# Mutations in a nanobody against a Pontibacter DUF7674 domain-containing protein

Target sequence: MLSEQESIEIMLKLFPEFKDKLEEHRDSWGDNKYEFGLEMAQFSSLAYDKIKSGTEEDIIKLADFAEQMLADGNEIVRWAVKYEYLENITNNDGERDFPIERFTKKLKPLSVEFCKELDKGWGTKTTGIY

Starting nanobody, numbered sequentially along the chain: QGQLVESGGGLVQPGGSLRLSCADAGSFFRNYDLGWYRQAPGKERELVARISKRGDTDYADFVKGRFTISRDNAKSTLYLQMNSLKPEDTAMYYCAKGRRPGDEFIFFYWGQGTRVTVSA

This is the structural model for those sequences.
């Protein structure tokens, strides 16, 4: 199973520009069991920006990243990709000028399943997965 | 140092009021569910109140309408208005942020706490 550090290395390989956000974030944090979750939230901010103005190749990488972490990640990685990545991104559904379908239509089965679980809990319907 | 910083605690007489604040220096405040917990000396940390990212609130039974939780997403700040304070409310008060999968709040990030002392 992929560790937290291995997941960070994958993020940096997919998007080398994430290094600057990650270094900025790490300078402001102490030791915390869930610190990785906040690093994942910074990656979700990058994902938000790419969904707005990035290439389709970027969006495919971001959708496939979610599926890989759900399939291969350890318990902390799987938790973080659910609640600090997928939920952060889809919580912007319905926002003006946020083309969430670029991302959600590229999601694979494990990611789609989780977004549907979120929808049941919130009584919502994530655009692009039904 | 975590991103969550509580303030507004202090010494107050029974029947008094305090307003606790919790500032979140981190990103994505509006996406988190939030809560206030307390811990008296020698006791376990217990829920006081929680508020979802969509604004749904839930209170511990001992609150009995005395406390009000609220959030200001524009200021990235969580509040607890505490009225009709009793000596048994004396505790360290912690804010927390996390997620609500299904019907259960799960809190992952905690502040350092602010002390509330209620005594004659």
């Amino acid at each position: 199973m992929l560790s937290e550090q291995e997941s960070i290395e994958i993020m940096l390989k997919l998007f080398p520009e994430f290094k600057d956000k990650l270094e900025e974030h790490r300078d402001s944090w102490g030791d915390n069991k869930y610190e990785f979750g906040l690093e994942m939230a910074q990656f979700s901010s990058l994902a938000y920006d790419k969904i707005k103005s990035g290439t389709e190749e970027d969006i495919i990488k971001l959708a496939d990243f979610a599926e890989q972490m759900l399939a291969d990640g350890n318990e902390i990685v799987r938790w973080a990709v659910k609640y600090e990545y997928l939920e952060n991104i889809t919580n912007n559904d319905g926002e003006r000028d946020f083309p969430i379908e670029r991302f959600t239509k590229k999601l694979k089965p494990l990611s789609v399943e989780f977004c549907k679980e979120l929808d049941k809990g919130w009584g919502t319907k994530t655009t692009g997965i039904y | 140092q975590g991103q969550l910083v509580e303030s507004g605690g202090g010494l107050v007489q029974p029947g008094g009021s305090l307003r606790l604040s919790c500032a979140d220096a981190g990103s994505f405040f509006r996406n988190y569910d939030l809560g206030w917990y307390r811990q008296a000396p020698g006791k376990e940390r217990e829920l006081v109140a929680r508020i979802s990212k969509r604004g749904d609130t839930d209170y511990a039974d001992f609150v009995k309408g005395r406390f009000t939780i609220s959030r200001d997403n524009a200021k990235s700040t969580l509040y607890l208005q505490m009225n009709s304070l009793k000596p048994e409310d004396t505790a360290m008060y912690y804010c927390a942020k996390g997620r609500r999968p299904g019907d259960e709040f799960i809190f992952f990030y905690w502040g350092q706490g602010t002390r509330v002392t209620v005594s004659a």

Nothing here is measured in the lab: every structure and outcome is a computer prediction.

## F108V

F108, in the binder's CDR3 loop, only grazes target N32 and Y34. Relative to the start, F108V is predicted to give a roughly equivalent binder, so it is not kept. The valine rests against target W79, which suggests that a smaller hydrophobic side chain can also serve here.

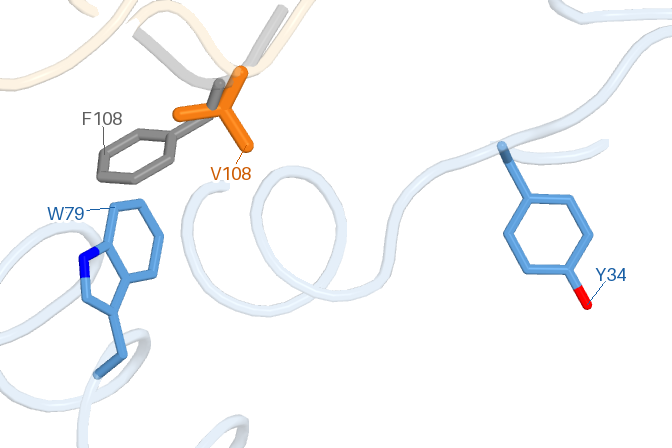
F108V beside target Y34 and W79, with the old side chain gray, the new one orange and target residues blue. Throughout, dashed lines are the polar contacts of just the one model drawn; only those that persist from model to model count as bonds in the text.

## S27N+Y109D

S27 in CDR1 has no consistent partner, while Y109 in CDR3 lies against target Y34, L38 and E84 and hydrogen-bonds to E84. Carrying both mutations, the binder is expected to attach less firmly, and the start stays. No reliable bound structure emerges. Aspartate probably sacrifices the ring's packing and repels E84, though its effect is not isolated.

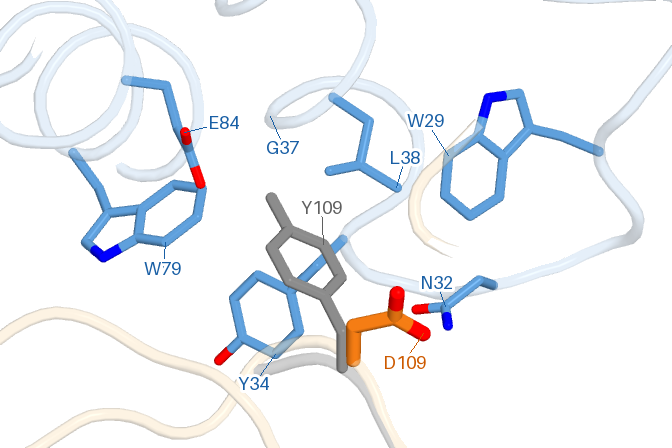
Y109D among target residues including Y34, L38 and E84.

## N31H+F108I

N31 in CDR1 hydrogen-bonds to target N88 and N91, and binder F108 brushes target N32 and Y34. In the prediction, the pair seems to do little and is set aside. Histidine leans on N91 and bonds to its backbone, plausibly standing in for asparagine, while isoleucine just reaches target E35.

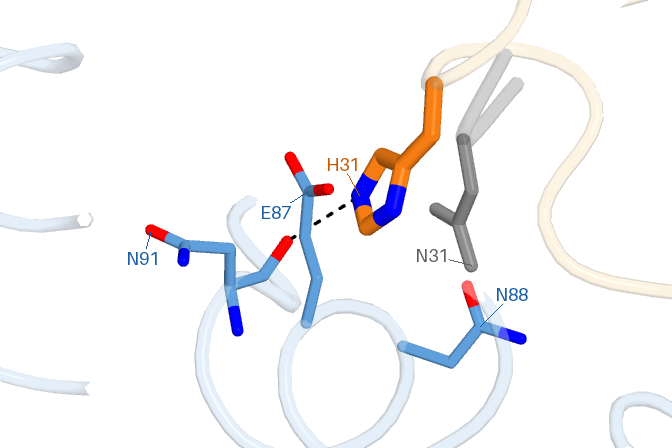
N31H with target E87, N88 and N91.

## S27R

Binder S27 makes no lasting contact with the target. With S27R, predicted binding improves, and this becomes the best design so far. Arginine hydrogen-bonds to the side chain and backbone of target S45, lies against Y48 and forms a salt bridge with D49. Its reach and charge apparently outweigh the loss of binder N31's bond to target N88.

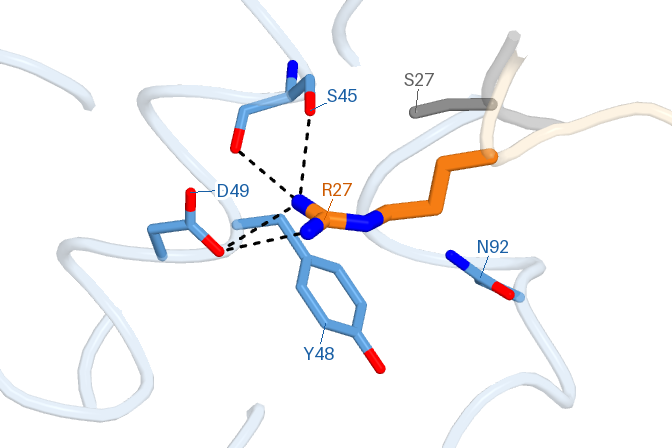
S27R with target S45, Y48 and D49.

## P101V+F108R

In the S27R design, P101 in CDR3 sits against target W79 and Y83, while binder F108 has no regular partner. After P101V+F108R, the binder shows a large loss in predicted affinity, and neither mutation is kept. Its placement is uncertain, but a charge may be unwelcome at position 108, where hydrophobic replacements are tolerated.

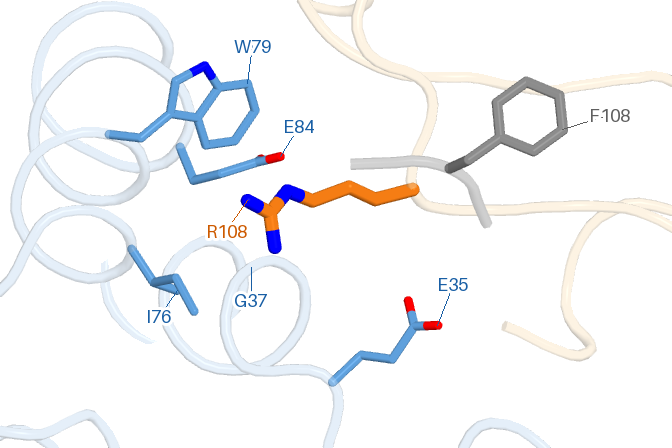
F108R near target E35, W79 and E84.

## R54N+I106V

R54 in CDR2 hydrogen-bonds to the backbone of target G121, and I106 in CDR3 contacts target W79. This design is predicted to associate far less readily than the best so far and is dropped. It has no dependable pose. Both side chains shorten and may fall short of their partners, but either mutation could be responsible.

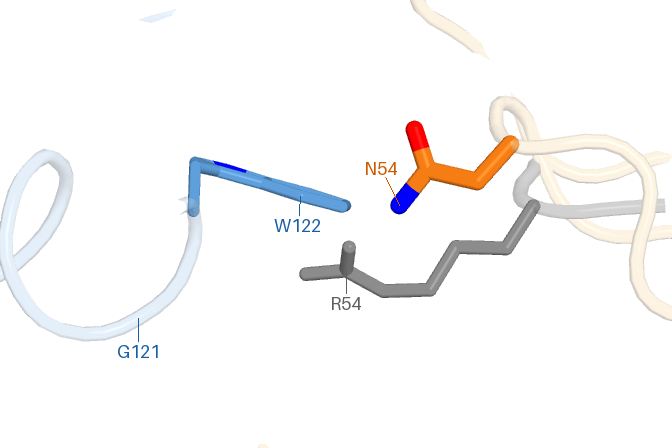
R54N with target G121 and W122.

## S52D+P101V

S52 in CDR2 has no stable contact, and binder P101 touches target W79 and Y83. Relative to the best design so far, the pair makes a comparable binder by prediction and is not adopted.

Aspartate meets target W122, and valine retains only Y83. Elsewhere, binder K53, R54 and R99 gain packing, while R30 loses packing and N31 and R54 lose hydrogen bonds. These shifts may simply cancel.

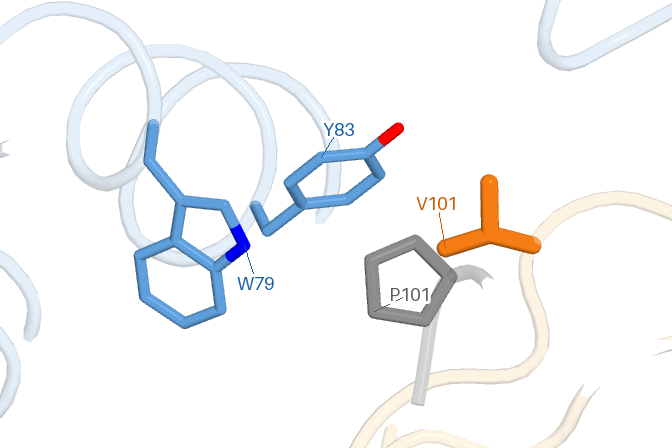
P101V with target W79 and Y83.

## D33V

D33 in CDR1 has no steady partner on the target. Carrying D33V, the binder is expected to hold less firmly, so the S27R design stands.

Valine finds no partner either, so the effect is probably indirect. Binder R30 loses its packing and salt bridge with target D93, and binder R54 its bond to target G121. Binder F108 and Q112 gain contacts, however, so the explanation is incomplete.

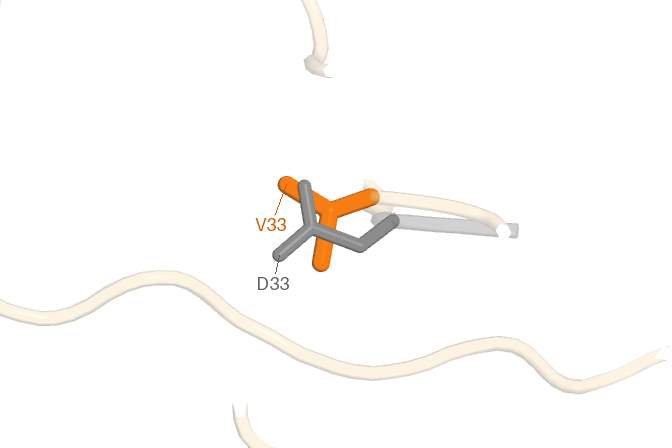
D33V, with no target residue close enough to draw.

## N31L+Y109V

Binder N31 touches target E87 and hydrogen-bonds to N91; binder Y109 rests on target G37 and L38 and bonds to E84. The change seems to hurt predicted binding badly and is discarded. The complex cannot be modelled with confidence. Neither new side chain can form hydrogen bonds, a likely cost at both sites.

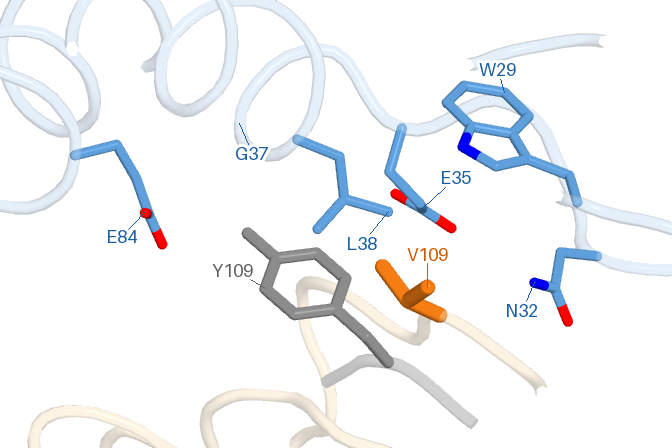
Y109V near target G37, L38 and E84.

## D33V+P101V

Binder D33 lacks a regular contact, while binder P101 lies against target W79 and Y83. With both replaced by valine, computed binding improves, making S27R+D33V+P101V the best design so far.

Binder V33 and S52 now press against target W122, V101 keeps target Y83, and binder K53 gains a bond to target N91, although some polar contacts elsewhere disappear. Since D33V alone is unfavorable, context matters. Perhaps removing the proline lets the loops settle so that V33 reaches the tryptophan.

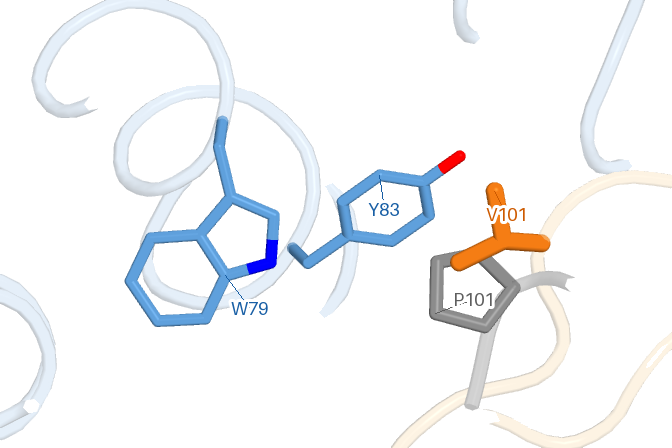
P101V beside target W79 and Y83.

## R100S+F108L

R100 in CDR3 contacts target G121 and W122 and bonds to the G121 backbone; binder F108 now lies on target Y34 and W79. After these mutations, predicted affinity is about level with the best design so far, which stays.

Serine only skims target Y83 and W122, and leucine keeps W79. New packing by binder R99 and Y109 may offset that lost by N31, V33 and S52.

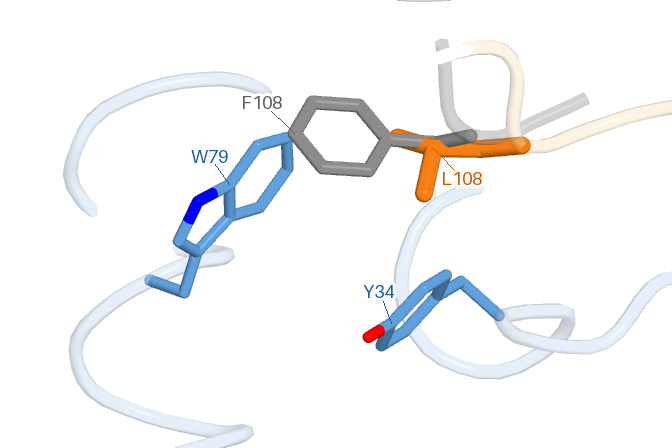
F108L with target Y34 and W79.

## N31R+R100L

Binder N31 touches and hydrogen-bonds to target N91, and binder R100 lies against target G121 and W122. This design is predicted to associate much less readily and is not kept. No trustworthy arrangement emerges. Arginine may be too long for position 31, or leucine may suit position 100 less well than a polar residue does.

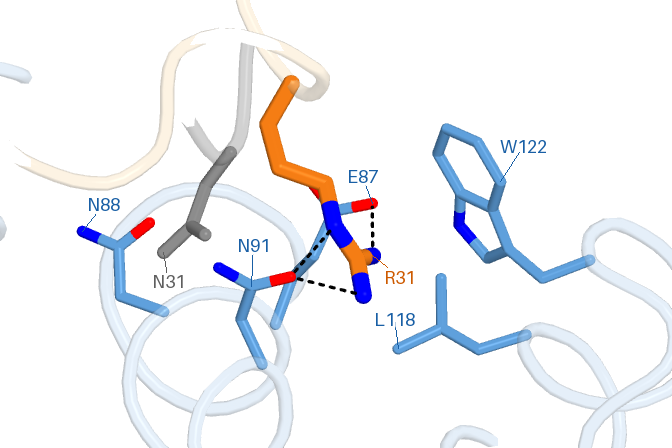
N31R near target E87, N88 and N91.

## R99M+R100L

R99 in CDR3 forms salt bridges with target E84 and E87, bonds to N88 and the Y83 backbone, and packs against Y83 and E87. Its neighbor R100 contacts target G121 and W122. Relative to the best design so far, the pair makes a far poorer predicted binder and is dropped.

The new contacts cannot be assigned. Methionine has length but no charge to match the glutamates, a plausible cause, though R100L may contribute.

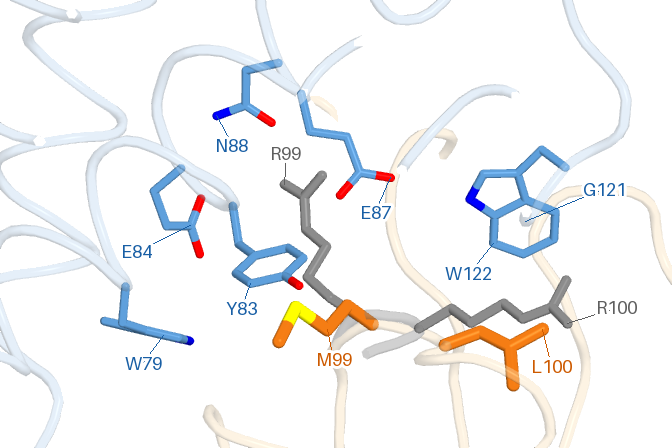
R99M+R100L with target Y83, E84, E87, N88 and W122.

## R54N+R100I

Binder R54 and R100 both lean on target W122, bonding to the backbones of W122 and G121 respectively. Carrying these mutations, the binder is expected to attach far less firmly, so both arginines stay. It has no convincing position on the target, possibly because the replacements cannot maintain those backbone bonds.

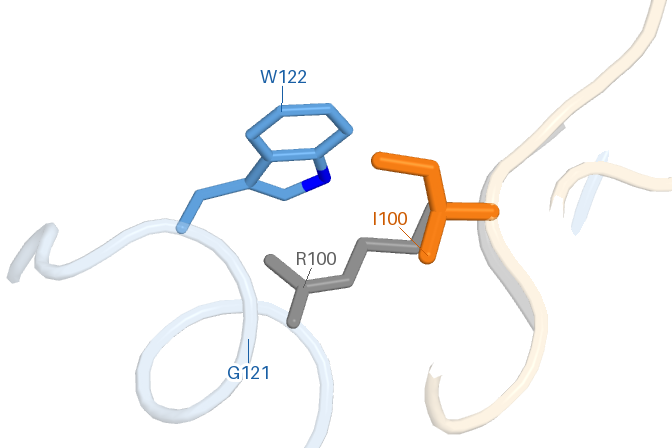
R100I with target G121 and W122.

## K53Q+Y109W

K53 in CDR2 forms a salt bridge with target E87, bonds to N91 and touches W122. Binder Y109 contacts target Y34 and L38 and bonds to E84. The change seems to hurt greatly in the prediction and is rejected. The bound geometry is unresolved, but glutamine lacks the charge, and tryptophan is bulkier and has no hydroxyl; either could matter.

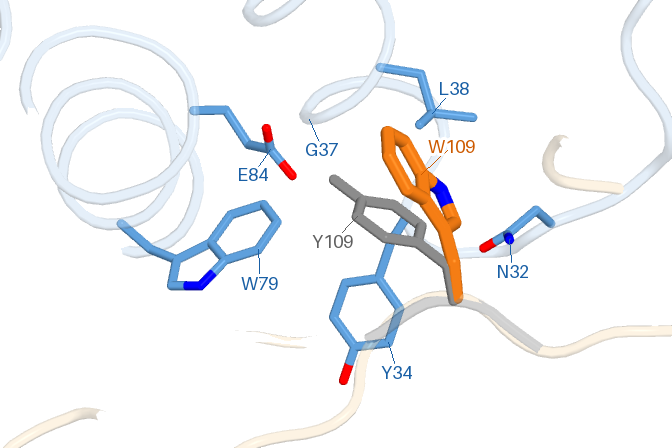
Y109W near target Y34, L38 and E84.

## R27S+R30H

Binder R27 bonds to target S45 and forms a salt bridge with D49, while R30, also in CDR1, now has no consistent contact. With the pair in place, modelled binding improves, and both mutations are carried forward.

The restored serine has no steady partner, but histidine bonds to the backbones of target N91 and D93 and nestles against N92 and D93. Binder N31 also gains bonds to the backbones of target E87 and N91. A closer fit along this loop may outweigh the lost salt bridge, though neither mutation is tested alone.

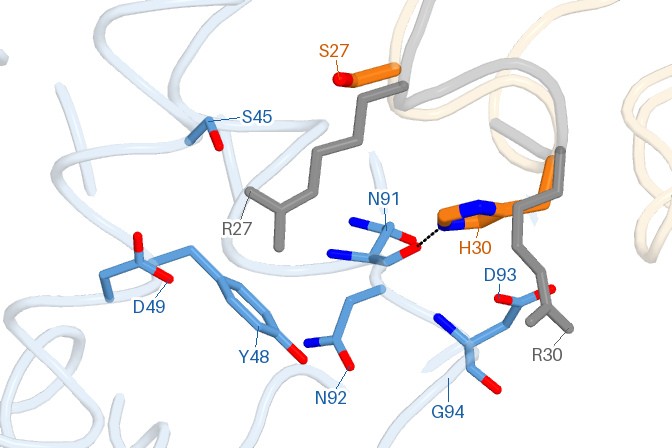
R27S+R30H with target S45, D49, N91, N92 and D93.

## F108Y+Y109F

Binder F108 lies on target Y34 and W79, with its backbone bonded to N32. Binder Y109 packs against target Y34, L38 and E84 and bonds to E84 and the Y34 backbone. After the swap, predicted affinity falls far below that of the best design so far, which stays.

Y108 now contacts target W79 and E84, while F109 contacts target W29 and L38 and makes no hydrogen bonds. The hydroxyl probably matters at 109, although adding one at 108 may also disturb the fit.

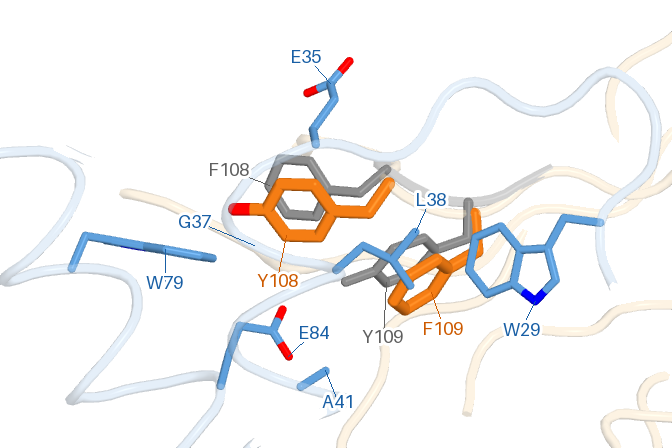
F108Y+Y109F with target W29, L38, W79 and E84.

## V101T+Y109R

Binder V101 rests on target Y83, and binder Y109 engages target Y34, L38 and E84. This design is predicted to associate far less readily and is not kept. With no reliable complex, the reason is tentative: arginine could pair with E84 yet miss the ring's packing, and threonine brings polarity to a hydrophobic contact.

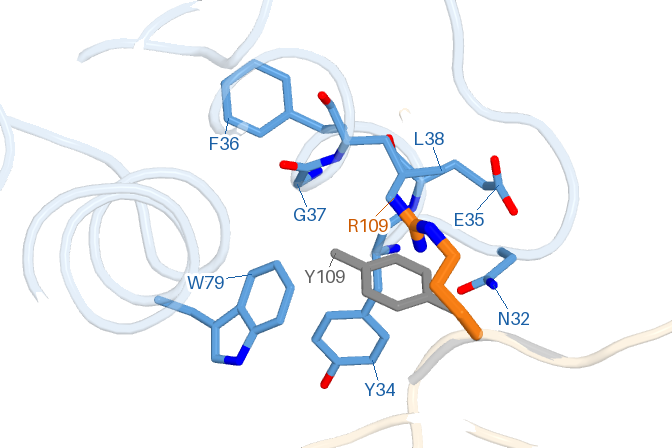
Y109R near target Y34, L38 and W79.

## R30H+D33V+P101V

The best design overall differs from the start by R30H+D33V+P101V, with position 27 back to serine. It is predicted to bind far better than the start, and its interface is modelled with confidence.

Final sequence: QGQLVESGGGLVQPGGSLRLSCADAGSFFHNYVLGWYRQAPGKERELVARISKRGDTDYADFVKGRFTISRDNAKSTLYLQMNSLKPEDTAMYYCAKGRRVGDEFIFFYWGQGTRVTVSA

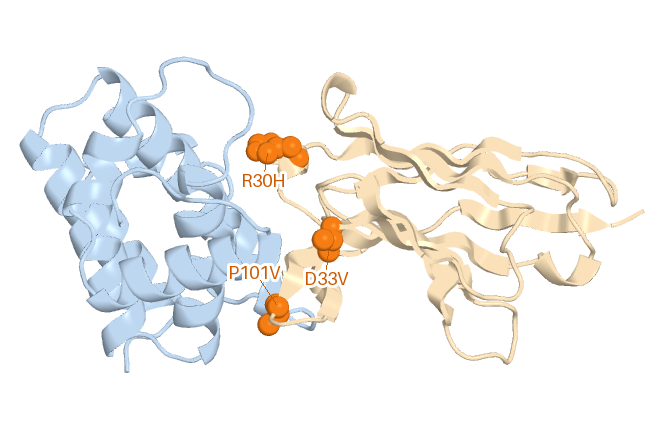
The whole complex, with the target pale blue, the binder pale orange and the R30H, D33V and P101V side chains as orange spheres.

## What this target wants from a binder

The predictions favor positive side chains facing the target's acidic helix: binder R99 against E84 and E87, and binder K53 against E87. Binder tyrosines Y32 and Y109 add hydrogen bonds to target E84, and Y109 also covers target Y34 and L38. Along the target's N91 to D93 loop, they favor moderately sized polar residues that bond to backbone, as binder H30 and N31 do.

Target W122 gathers binder V33, S52, K53, R54 and R100, while target Y83 takes binder V101. Valine at 33 is favored only alongside valine at 101. Binder position 108, near target W79, accepts several hydrophobic side chains.

The predictions argue against replacing binder Y109, even with another aromatic residue, and against removing the charges at 53, 54 or 99. They also disfavor leucine or arginine at 31, leucine or isoleucine at 100, and arginine at 108. These cautions all come from paired mutations, so the share of each position remains an inference.